The target is an iron-sulfur cluster assembly accessory protein from a Nitrospirota bacterium, or possibly one domain of it. The site is formed mainly by strands, with contributions from neighbouring loops and a helix, and the binder is a 122-residue nanobody. All structures and binding effects described here are computed rather than measured, and may be mistaken.

Target sequence: MLKISEVAAEKAKEILKAEGKEGWGLRIFIHGSGCCGPSYGMDIDEKAAEGDQTVETNGLKVFCDSEAFASLTDKEMDFIKTEQGEGFVINNVGGTAPSCGSGCSGCED

Starting nanobody: QVQLQESGGGSVQAGGSLTLSCAASGYTFRLYNMGWFRQAPGKENEGVAAILALSGTTTYADSVKGRFTISRDNAKDTVYLRMNSLKPEDTAIYYCASESILNFRYGEYDYWGQGTQVTVSS

Co-folded model of the target and the binder:
């Protein structure tokens, strides 16, 4: 099951509230393959689609299809804020340092 | 259908001012970090200014600090670059770019405009 940090859940709910979409959730999907593994995308969605899995933690609903759900089993969603940008990231559970240390510049495949 | 369209470019004498605009469509604008980049003839593309989606934090290249100001208007889905005290070295094509906070990739911008020419005569 995808783990969601408290910071990430709070930011997602803040965005939903700002968009006038309280009670909605996030959809996470596989966007493609990157040099560091699968690329994930996120979108705002009102409810689960047919065949979706739903994860609910820290008051945040997350919808994903079976493929994305399986891929996210060992992953954690977090929110990162740097001088250069801010946004949601999905990392492996039990990874190392938080910040952006595992960027594409670090991929050696 | 994400589109970014720059406007406001043109020719100006050194010491003059211009304000660039970038109108965005096809996505929820307030969820995107926005940036301005420029490319002068024979040079690499360089970041000029950025403004973060949620915090509103702004950053600038050292070469433009104190002269340029980035701002955004989420009601109009538009980002601005106010350029004052322009120098011939500021002559370049200026590009608007955006990066979703929902698909954040450490300084990689997802969508780019067509660019607008700024020419500063001495």
């Amino acid at each position: 099951m995808l783990k969601i940090s408290e910071v990430a859940a709070e930011k997602a709910k803040e965005i939903l509230k700002a968009e006038g979409k309280e009670g909605w959730g996030l959809r996470i999907f596989i966007h493609g393959s990157g040099c560091c593994g699968p690329s994930y995308g996120m979108d705002i969605d009102e409810k689960a689609a047919e065949g979706d899995q739903t994860v609910e933690t820290n008051g945040l609903k997350v919808f994903c299809d079976s493929e994305a759900f399986a891929s996210l089993t060992d992953k954690e969603m977090d929110f990162i804020k740097t001088e250069q940008g801010e946004g949601f990231v999905i990392n492996n559970v039990g990874g190392t340092a938080p910040s952006c240390g595992s960027g594409c510049s670090g991929c050696e495949d | 259908q994400v589109q970014l369209q720059e406007s406001g470019g043109g020719s100006v004498q050194a010491g003059g001012s211009l304000t660039l605009s970038c109108a965005a469509s096809g996505y929820t604008f307030r969820l995107y970090n926005m940036g301005w980049f420029r490319q002068a003839p024979g040079k690499e593309n360089e970041g000029v200014a950025a403004i973060l989606a949620l915090s509103g934090t702004t950053t600038y290249a050292d070469s433009v600090k104190g002269r340029f100001t980035i701002s955004r208007d989420n009601a109009k889905d538009t980002v601005y670059l106010r350029m004052n005290s322009l120098k011939p070295e500021d002559t370049a094509i200026y590009y608007c770019a955006s990066e979703s906070i929902l698909n954040f990739r450490y300084g990689e911008y997802d969508y780019w405009g067509q660019g607008t020419q700024v020419t500063v005569s001495s």

Residues are numbered sequentially along each chain, not by an antibody scheme. Initially, the binder's CDR1 loop meets target Ile15, Ala18 and Glu19, CDR2 gathers around target Glu86, and CDR3 reaches target Met42 and Phe88. Each mutant is compared with the template, the best design so far.

L52N+L102M is predicted to tighten the binder's hold on the target. In CDR2, Asn52 adds a hydrogen bond to the target's Glu86 backbone, which a leucine side chain cannot make. In CDR3, Met102 keeps leucine's contacts with target Met42 and Phe88 and also reaches Ile28, Tyr40, Gly41, Met77 and Ile90, a largely hydrophobic pocket. The whole pose shifts, and neither mutation can be credited alone. Both enter the template.

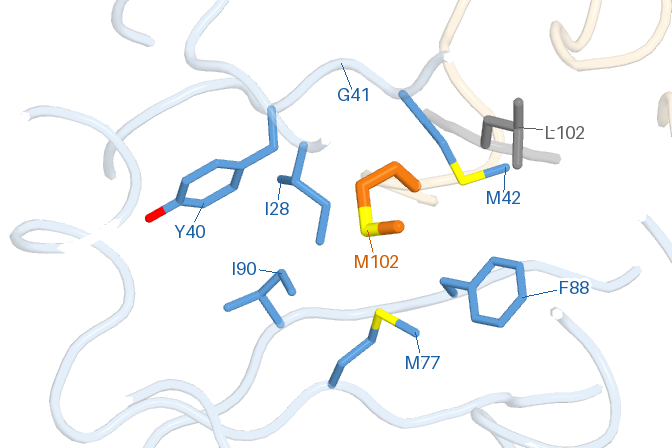
L102M beside target Ile28, Tyr40, Met42, Met77, Phe88 and Ile90, with the old side chain gray, the new one orange and target residues blue. These views use one predicted model apiece and draw its polar contacts as dashes; the text goes by what most predictions agree on, which may be fewer bonds.

The N52D+I101Y mutant is expected to be far less able to bind. In the template, binder Asn52 bonds to the target's Glu86 backbone, and binder Ile101 lies against target Met42 and Phe88. The mutant cannot be placed reliably, so its contacts are unknown. Charge repulsion near Glu86 and crowding by the tyrosine ring are both plausible.

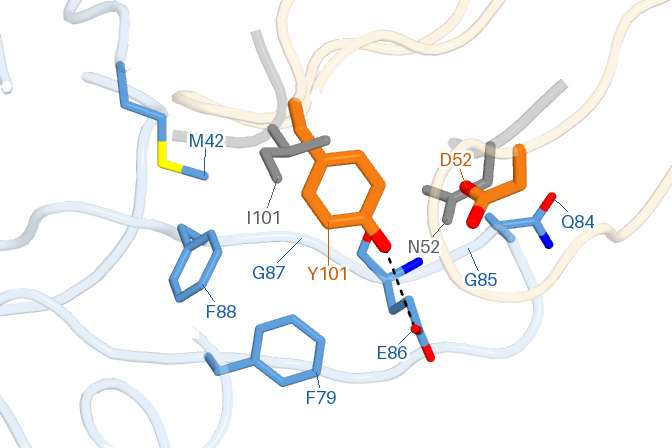
N52D+I101Y with target Met42, Phe79 and Gln84 through Phe88.

The T28R+S100R form grips the target less tightly in the prediction. Binder Arg28 replaces threonine's hydrogen bond to target Asp43 with a salt bridge, and Arg100 bonds to target His31, whereas serine made little contact. However, binder Leu31 loses target Ile44, and binder Asp110 loses contacts with target His31 and Ser39. The long arginines may displace their neighbours.

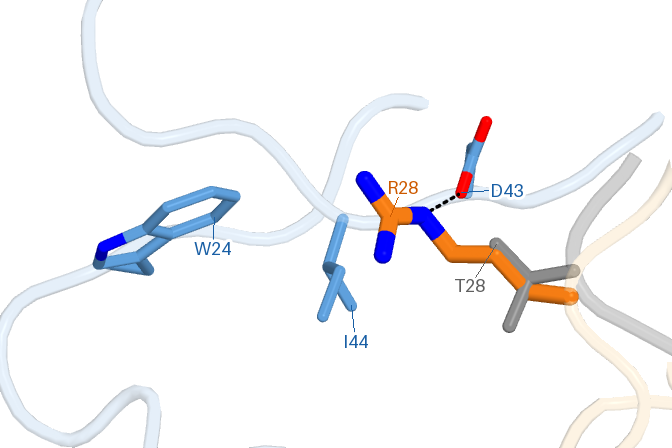
T28R with target Trp24, Asp43 and Ile44.

L54N+D110G leaves the computed hold much looser. Binder Leu54 rests against target Ile15 and Phe79, and the polar asparagine abandons these hydrophobic partners for Lys11. In CDR3, Gly110 gives up aspartate's hydrogen bonds with target His31 and Ser39. Either loss could account for the decline.

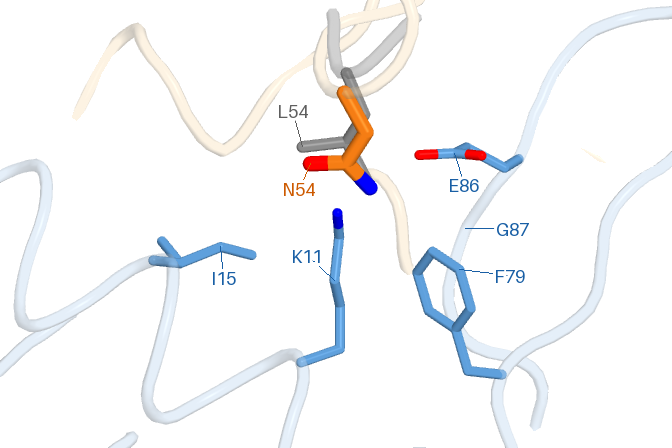
L54N with target Lys11, Ile15, Phe79 and Glu86.

N52S+Y106F is predicted to leave the nanobody less able to bind. Binder Ser52 touches target Glu86 but lacks asparagine's bond to its backbone, perhaps because it is too short. Binder residue 106 moves from target Gln84 to Thr82, and binder Thr57 and Thr59 also leave Gln84. New bonds to Glu86 from elsewhere apparently do not compensate.

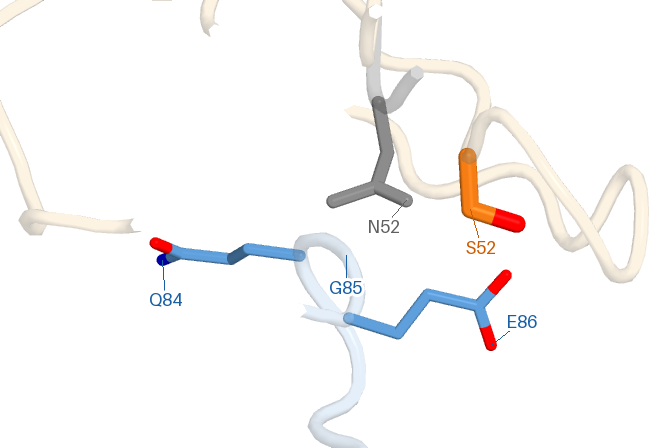
N52S with target Gln84, Gly85 and Glu86.

The L31A+Y109H form has a weaker modelled grip. In CDR1, Leu31 spans target Met42, Asp43 and Ile44, while the small alanine reaches only Met42. Binder residue 109 has no lasting target contact in either form, making the trimmed leucine the likelier cause, although it is not tested alone.

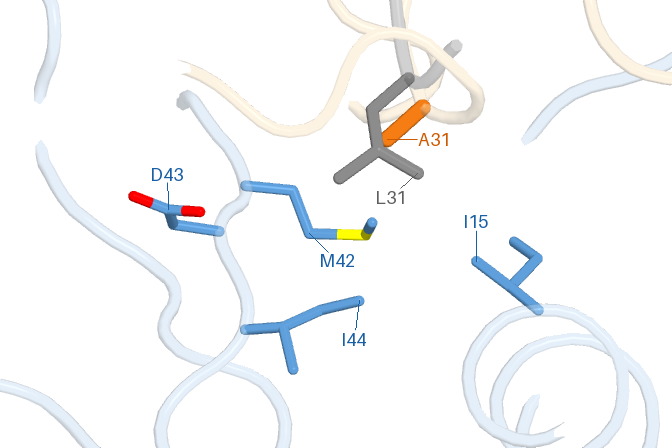
L31A with target Ile15, Met42, Asp43 and Ile44.

M102L+F104L leaves the predicted hold about as it was, and the template is retained. Binder Leu102 fills nearly the same pocket as methionine, missing only target Gly41. Binder Leu104 stays against target Ile80, Glu86 and Gly87, though without phenylalanine's backbone bond to Phe88. Both positions seem to tolerate a conservative hydrophobic exchange.

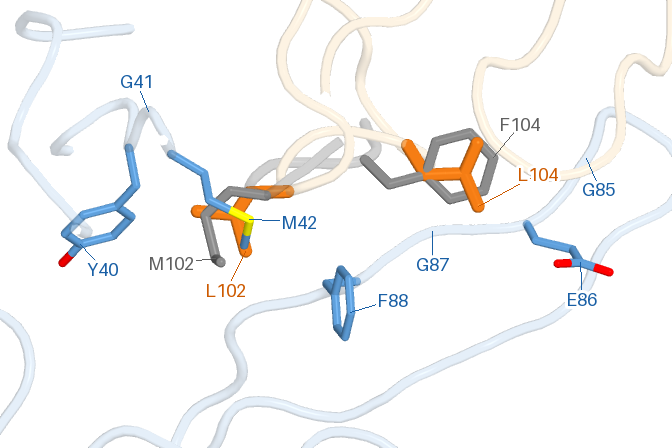
M102L+F104L with target Tyr40 through Met42 and Gly85 through Phe88.

The S55N+D110Y mutant is expected to bind better. Binder Asn55 adds a hydrogen bond to target Glu86, which serine only touched. Binder Tyr110 loses aspartate's bond to target Ser39, but bonds to the His31 backbone and covers His31 and Gly32, a surface that may suit a flat ring. Binder Asn103 also gains target Tyr40. Both mutations are carried forward, their separate shares unknown.

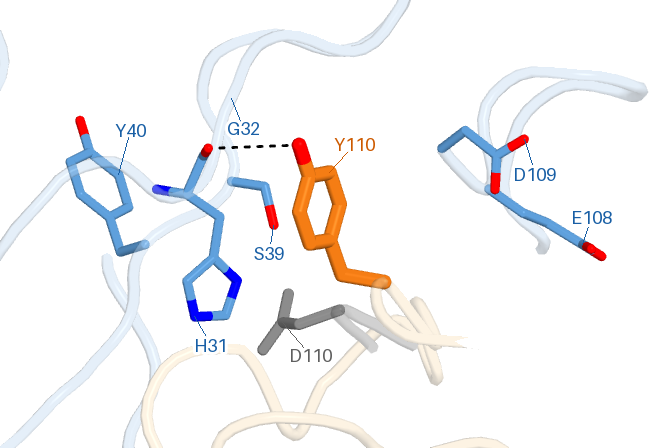
D110Y with target His31, Gly32, Ser39 and Tyr40.

The Y32A+I101S form is computed to grip less tightly. Binder Tyr32 only grazes the target, and alanine has no stable contact. The larger structural change is at binder position 101, where serine loses isoleucine's packing against target Met42 and Phe88 and its backbone bond to Phe88. A hydrophobic side chain may help hold this backbone in register.

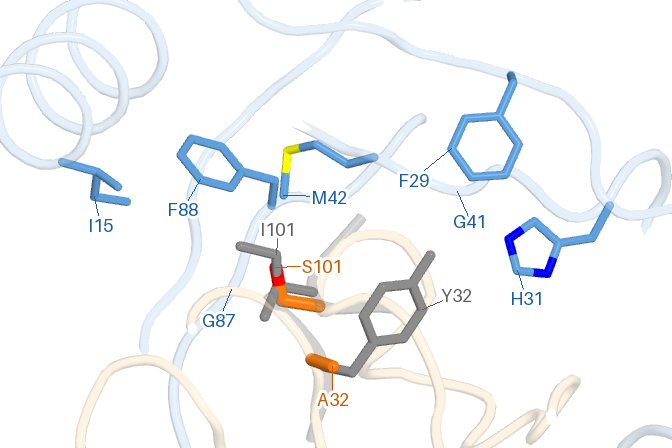
Y32A+I101S with target Phe29, His31, Met42 and Phe88.

I101L tightens the predicted hold and joins the template. Binder Leu101 keeps the backbone bond to target Phe88, although it loses isoleucine's packing and binder Asn55 loses its bond to target Glu86. The gains lie nearby: binder Glu99 bonds to target His31, and binder Ser100 bonds to the target's Tyr40 backbone and meets Met42. Moving the side-chain branch away from the backbone may let CDR3 settle more closely.

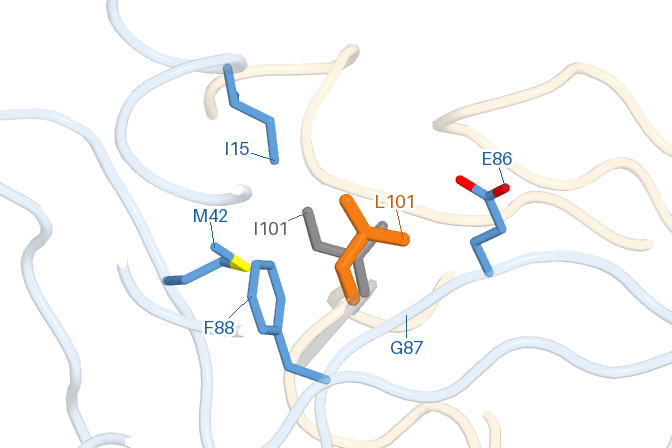
I101L with target Ile15, Met42 and Glu86 through Phe88.

L101V is expected to leave the binder less able to bind. Valine keeps the backbone bond to target Phe88 and even adds packing there, but binder Glu99 and Ser100 lose their new hydrogen bonds. Like isoleucine, valine branches at the beta carbon, supporting the inference that this position acts through the shape of the loop.

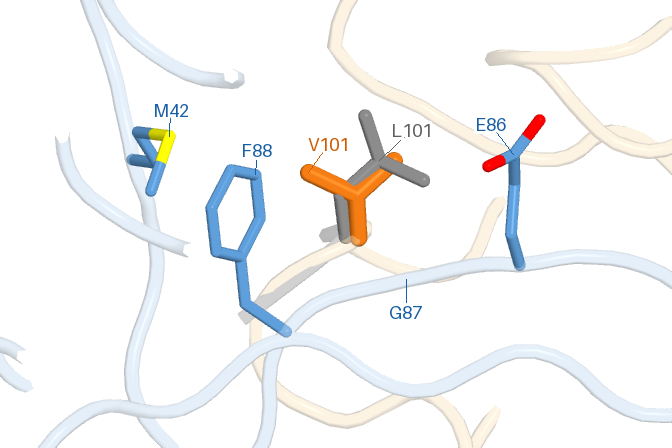
L101V with target Met42 and Glu86 through Phe88.

The Y32M+R105Y form grips far less tightly in the model. In the current template, binder Tyr32 bonds to the target's Met42 backbone, whereas methionine finds no steady partner. Binder Tyr105 keeps arginine's contact with target Val89 and adds Ile80, yet binder Glu99 and Ser100 lose contacts. The polar anchors may matter more than the added packing.

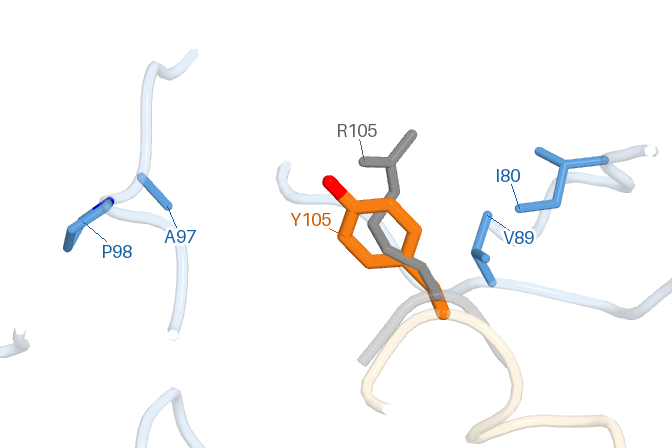
R105Y with target Ile80, Val89, Ala97 and Pro98.

L31S+R105S greatly loosens the computed hold. Binder Ser31 keeps target Met42 but loses Asp43 and Ile44, as alanine did, and binder Ser105 scarcely reaches target Val89. Binder Glu99 and Ser100 again lose contacts. Serine is probably too small to replace the longer side chain at one or both positions.

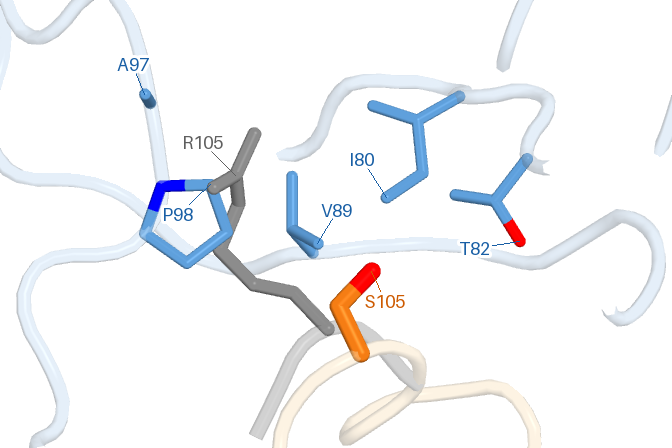
R105S with target Ile80, Thr82, Val89 and Pro98.

The F104L mutant is predicted to be about as able to bind as the template, which stays unchanged. Leucine retains target Ile80, Glu86 and Gly87, but loses Thr82, Gln84, Gly85 and the backbone bond to Phe88. New CDR1 contacts with the target helix may offset this, and the aromatic ring appears dispensable.

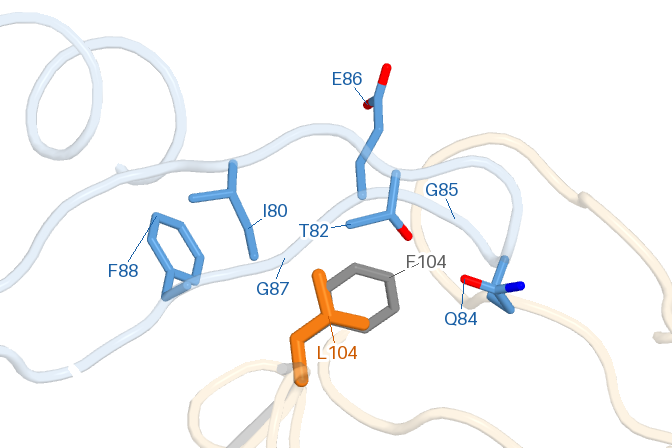
F104L with target Ile80, Thr82 and Gln84 through Phe88.

The Y106F+Y111H form is expected to grip less tightly. Binder Tyr106 lies against target Cys36 and Pro98, while phenylalanine merely brushes Cys36. Binder His111 still touches target His31 but lacks tyrosine's hydrogen bond to it, and binder Glu99 loses its bond there too. One or both tyrosine hydroxyls may help position CDR3.

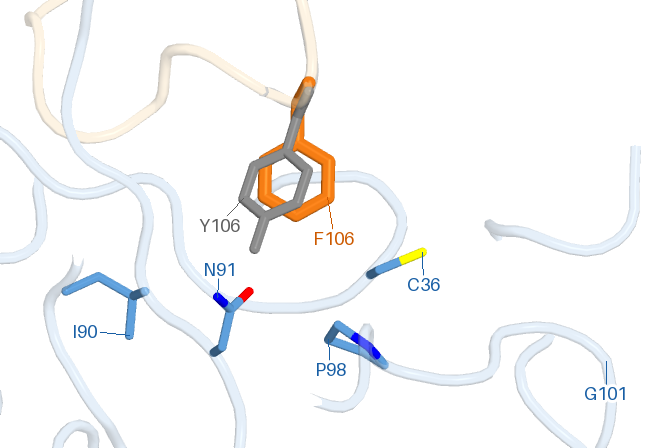
Y106F with target Cys36, Ile90, Asn91 and Pro98.

T57S+Y110D leaves the modelled hold looser. Without threonine's methyl group, binder residue 57 largely withdraws from target Gln84 and Gly85. Binder Asp110 recovers its bond to target Ser39 but no longer covers Gly32, and binder Glu99 and Ser100 lose contacts. This fits a preference for tyrosine at 110, though the paired mutation again prevents a firm assignment.

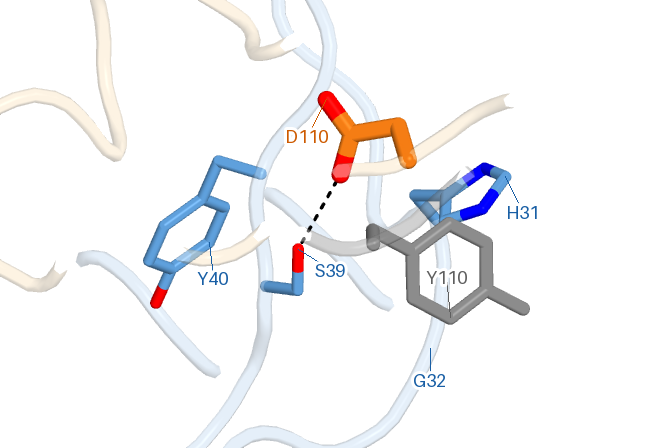
Y110D with target His31, Gly32, Ser39 and Tyr40.

Y106R is computed to leave the nanobody about equally able to bind, and is not adopted. Arginine exchanges tyrosine's packing against target Cys36 and Pro98 for hydrogen bonds to the backbone of Gly37 and Pro38. Its long, hydrogen-donating side chain seems to offer an equivalent way of engaging this region.

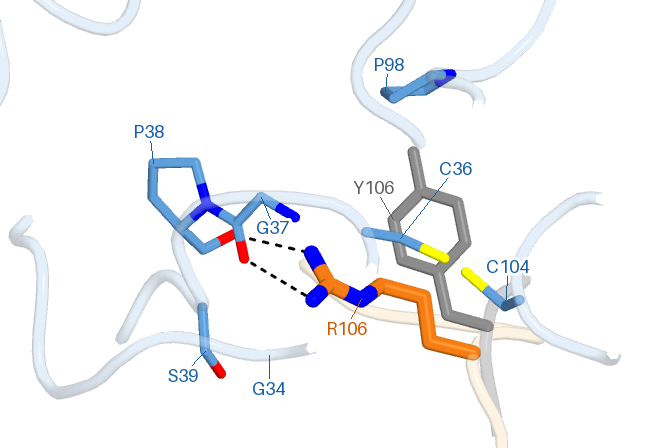
Y106R with target Cys36, Gly37, Pro38 and Pro98.

The M102G+E108L form has a far weaker predicted grip. Glycine at binder position 102 vacates the pocket lined by target Ile28, Tyr40, Met42, Met77, Phe88 and Ile90, and may also make CDR3 more flexible. Binder residue 108 has little or no contact in either form, so the empty pocket is the more probable cause, though it is not isolated.

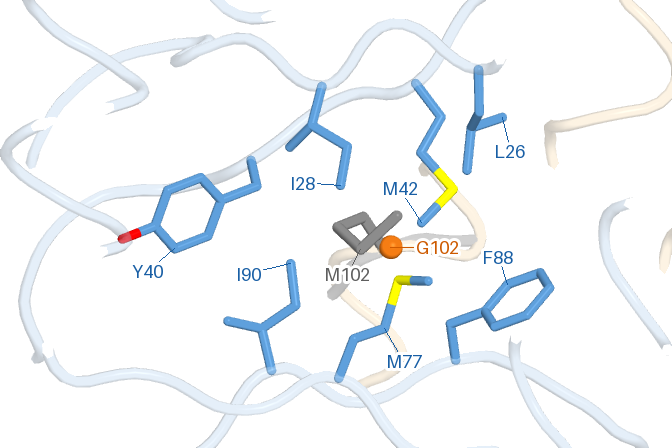
M102G with target Ile28, Tyr40, Met42, Met77, Phe88 and Ile90.

The best design overall carries L52N+S55N+I101L+L102M+D110Y. It is predicted to bind far better than the starting nanobody, with moderate confidence in the modelled interface.

Final sequence: QVQLQESGGGSVQAGGSLTLSCAASGYTFRLYNMGWFRQAPGKENEGVAAINALNGTTTYADSVKGRFTISRDNAKDTVYLRMNSLKPEDTAIYYCASESLMNFRYGEYYYWGQGTQVTVSS

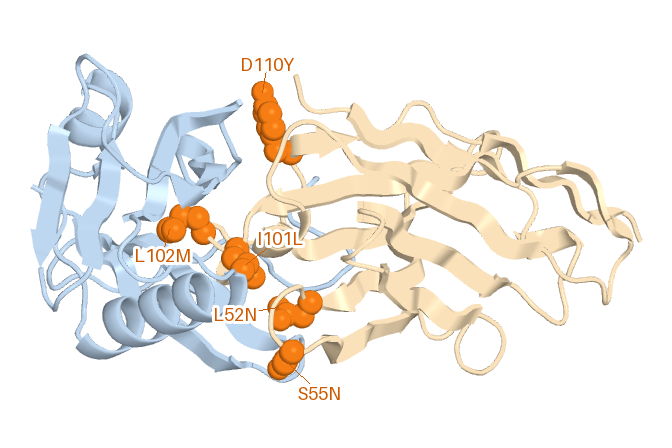
The final complex, with the target pale blue, the binder pale orange and side chains that differ from the start as orange spheres.

Against this target, the predictions favor a binder whose CDR3 combines hydrophobic anchoring with hydrogen bonds to the strand backbones. Binder position 102 suits methionine or leucine in the pocket around target Met42 and Phe88, and 104 accepts phenylalanine or leucine. Binder position 101 favors leucine over isoleucine or valine, a preference shown by single mutations, while 106 accepts tyrosine or arginine.

The remaining preferences rest on paired mutations and are less certain. They favor binder leucines at 31 and 54 against hydrophobic patches, Tyr32 at the target's Met42 backbone, and a long arginine at 105 beside target Val89. Polar binder residues Asn52, Asn55 and Thr57 suit target Gln84 through Glu86, and binder tyrosines at 110 and 111 suit target His31. The predictions discourage replacing the hydrophobic anchors with small or polar residues, combining an acid at 52 with a bulky ring at 101, and adding a local contact at the expense of neighbouring hydrogen bonds.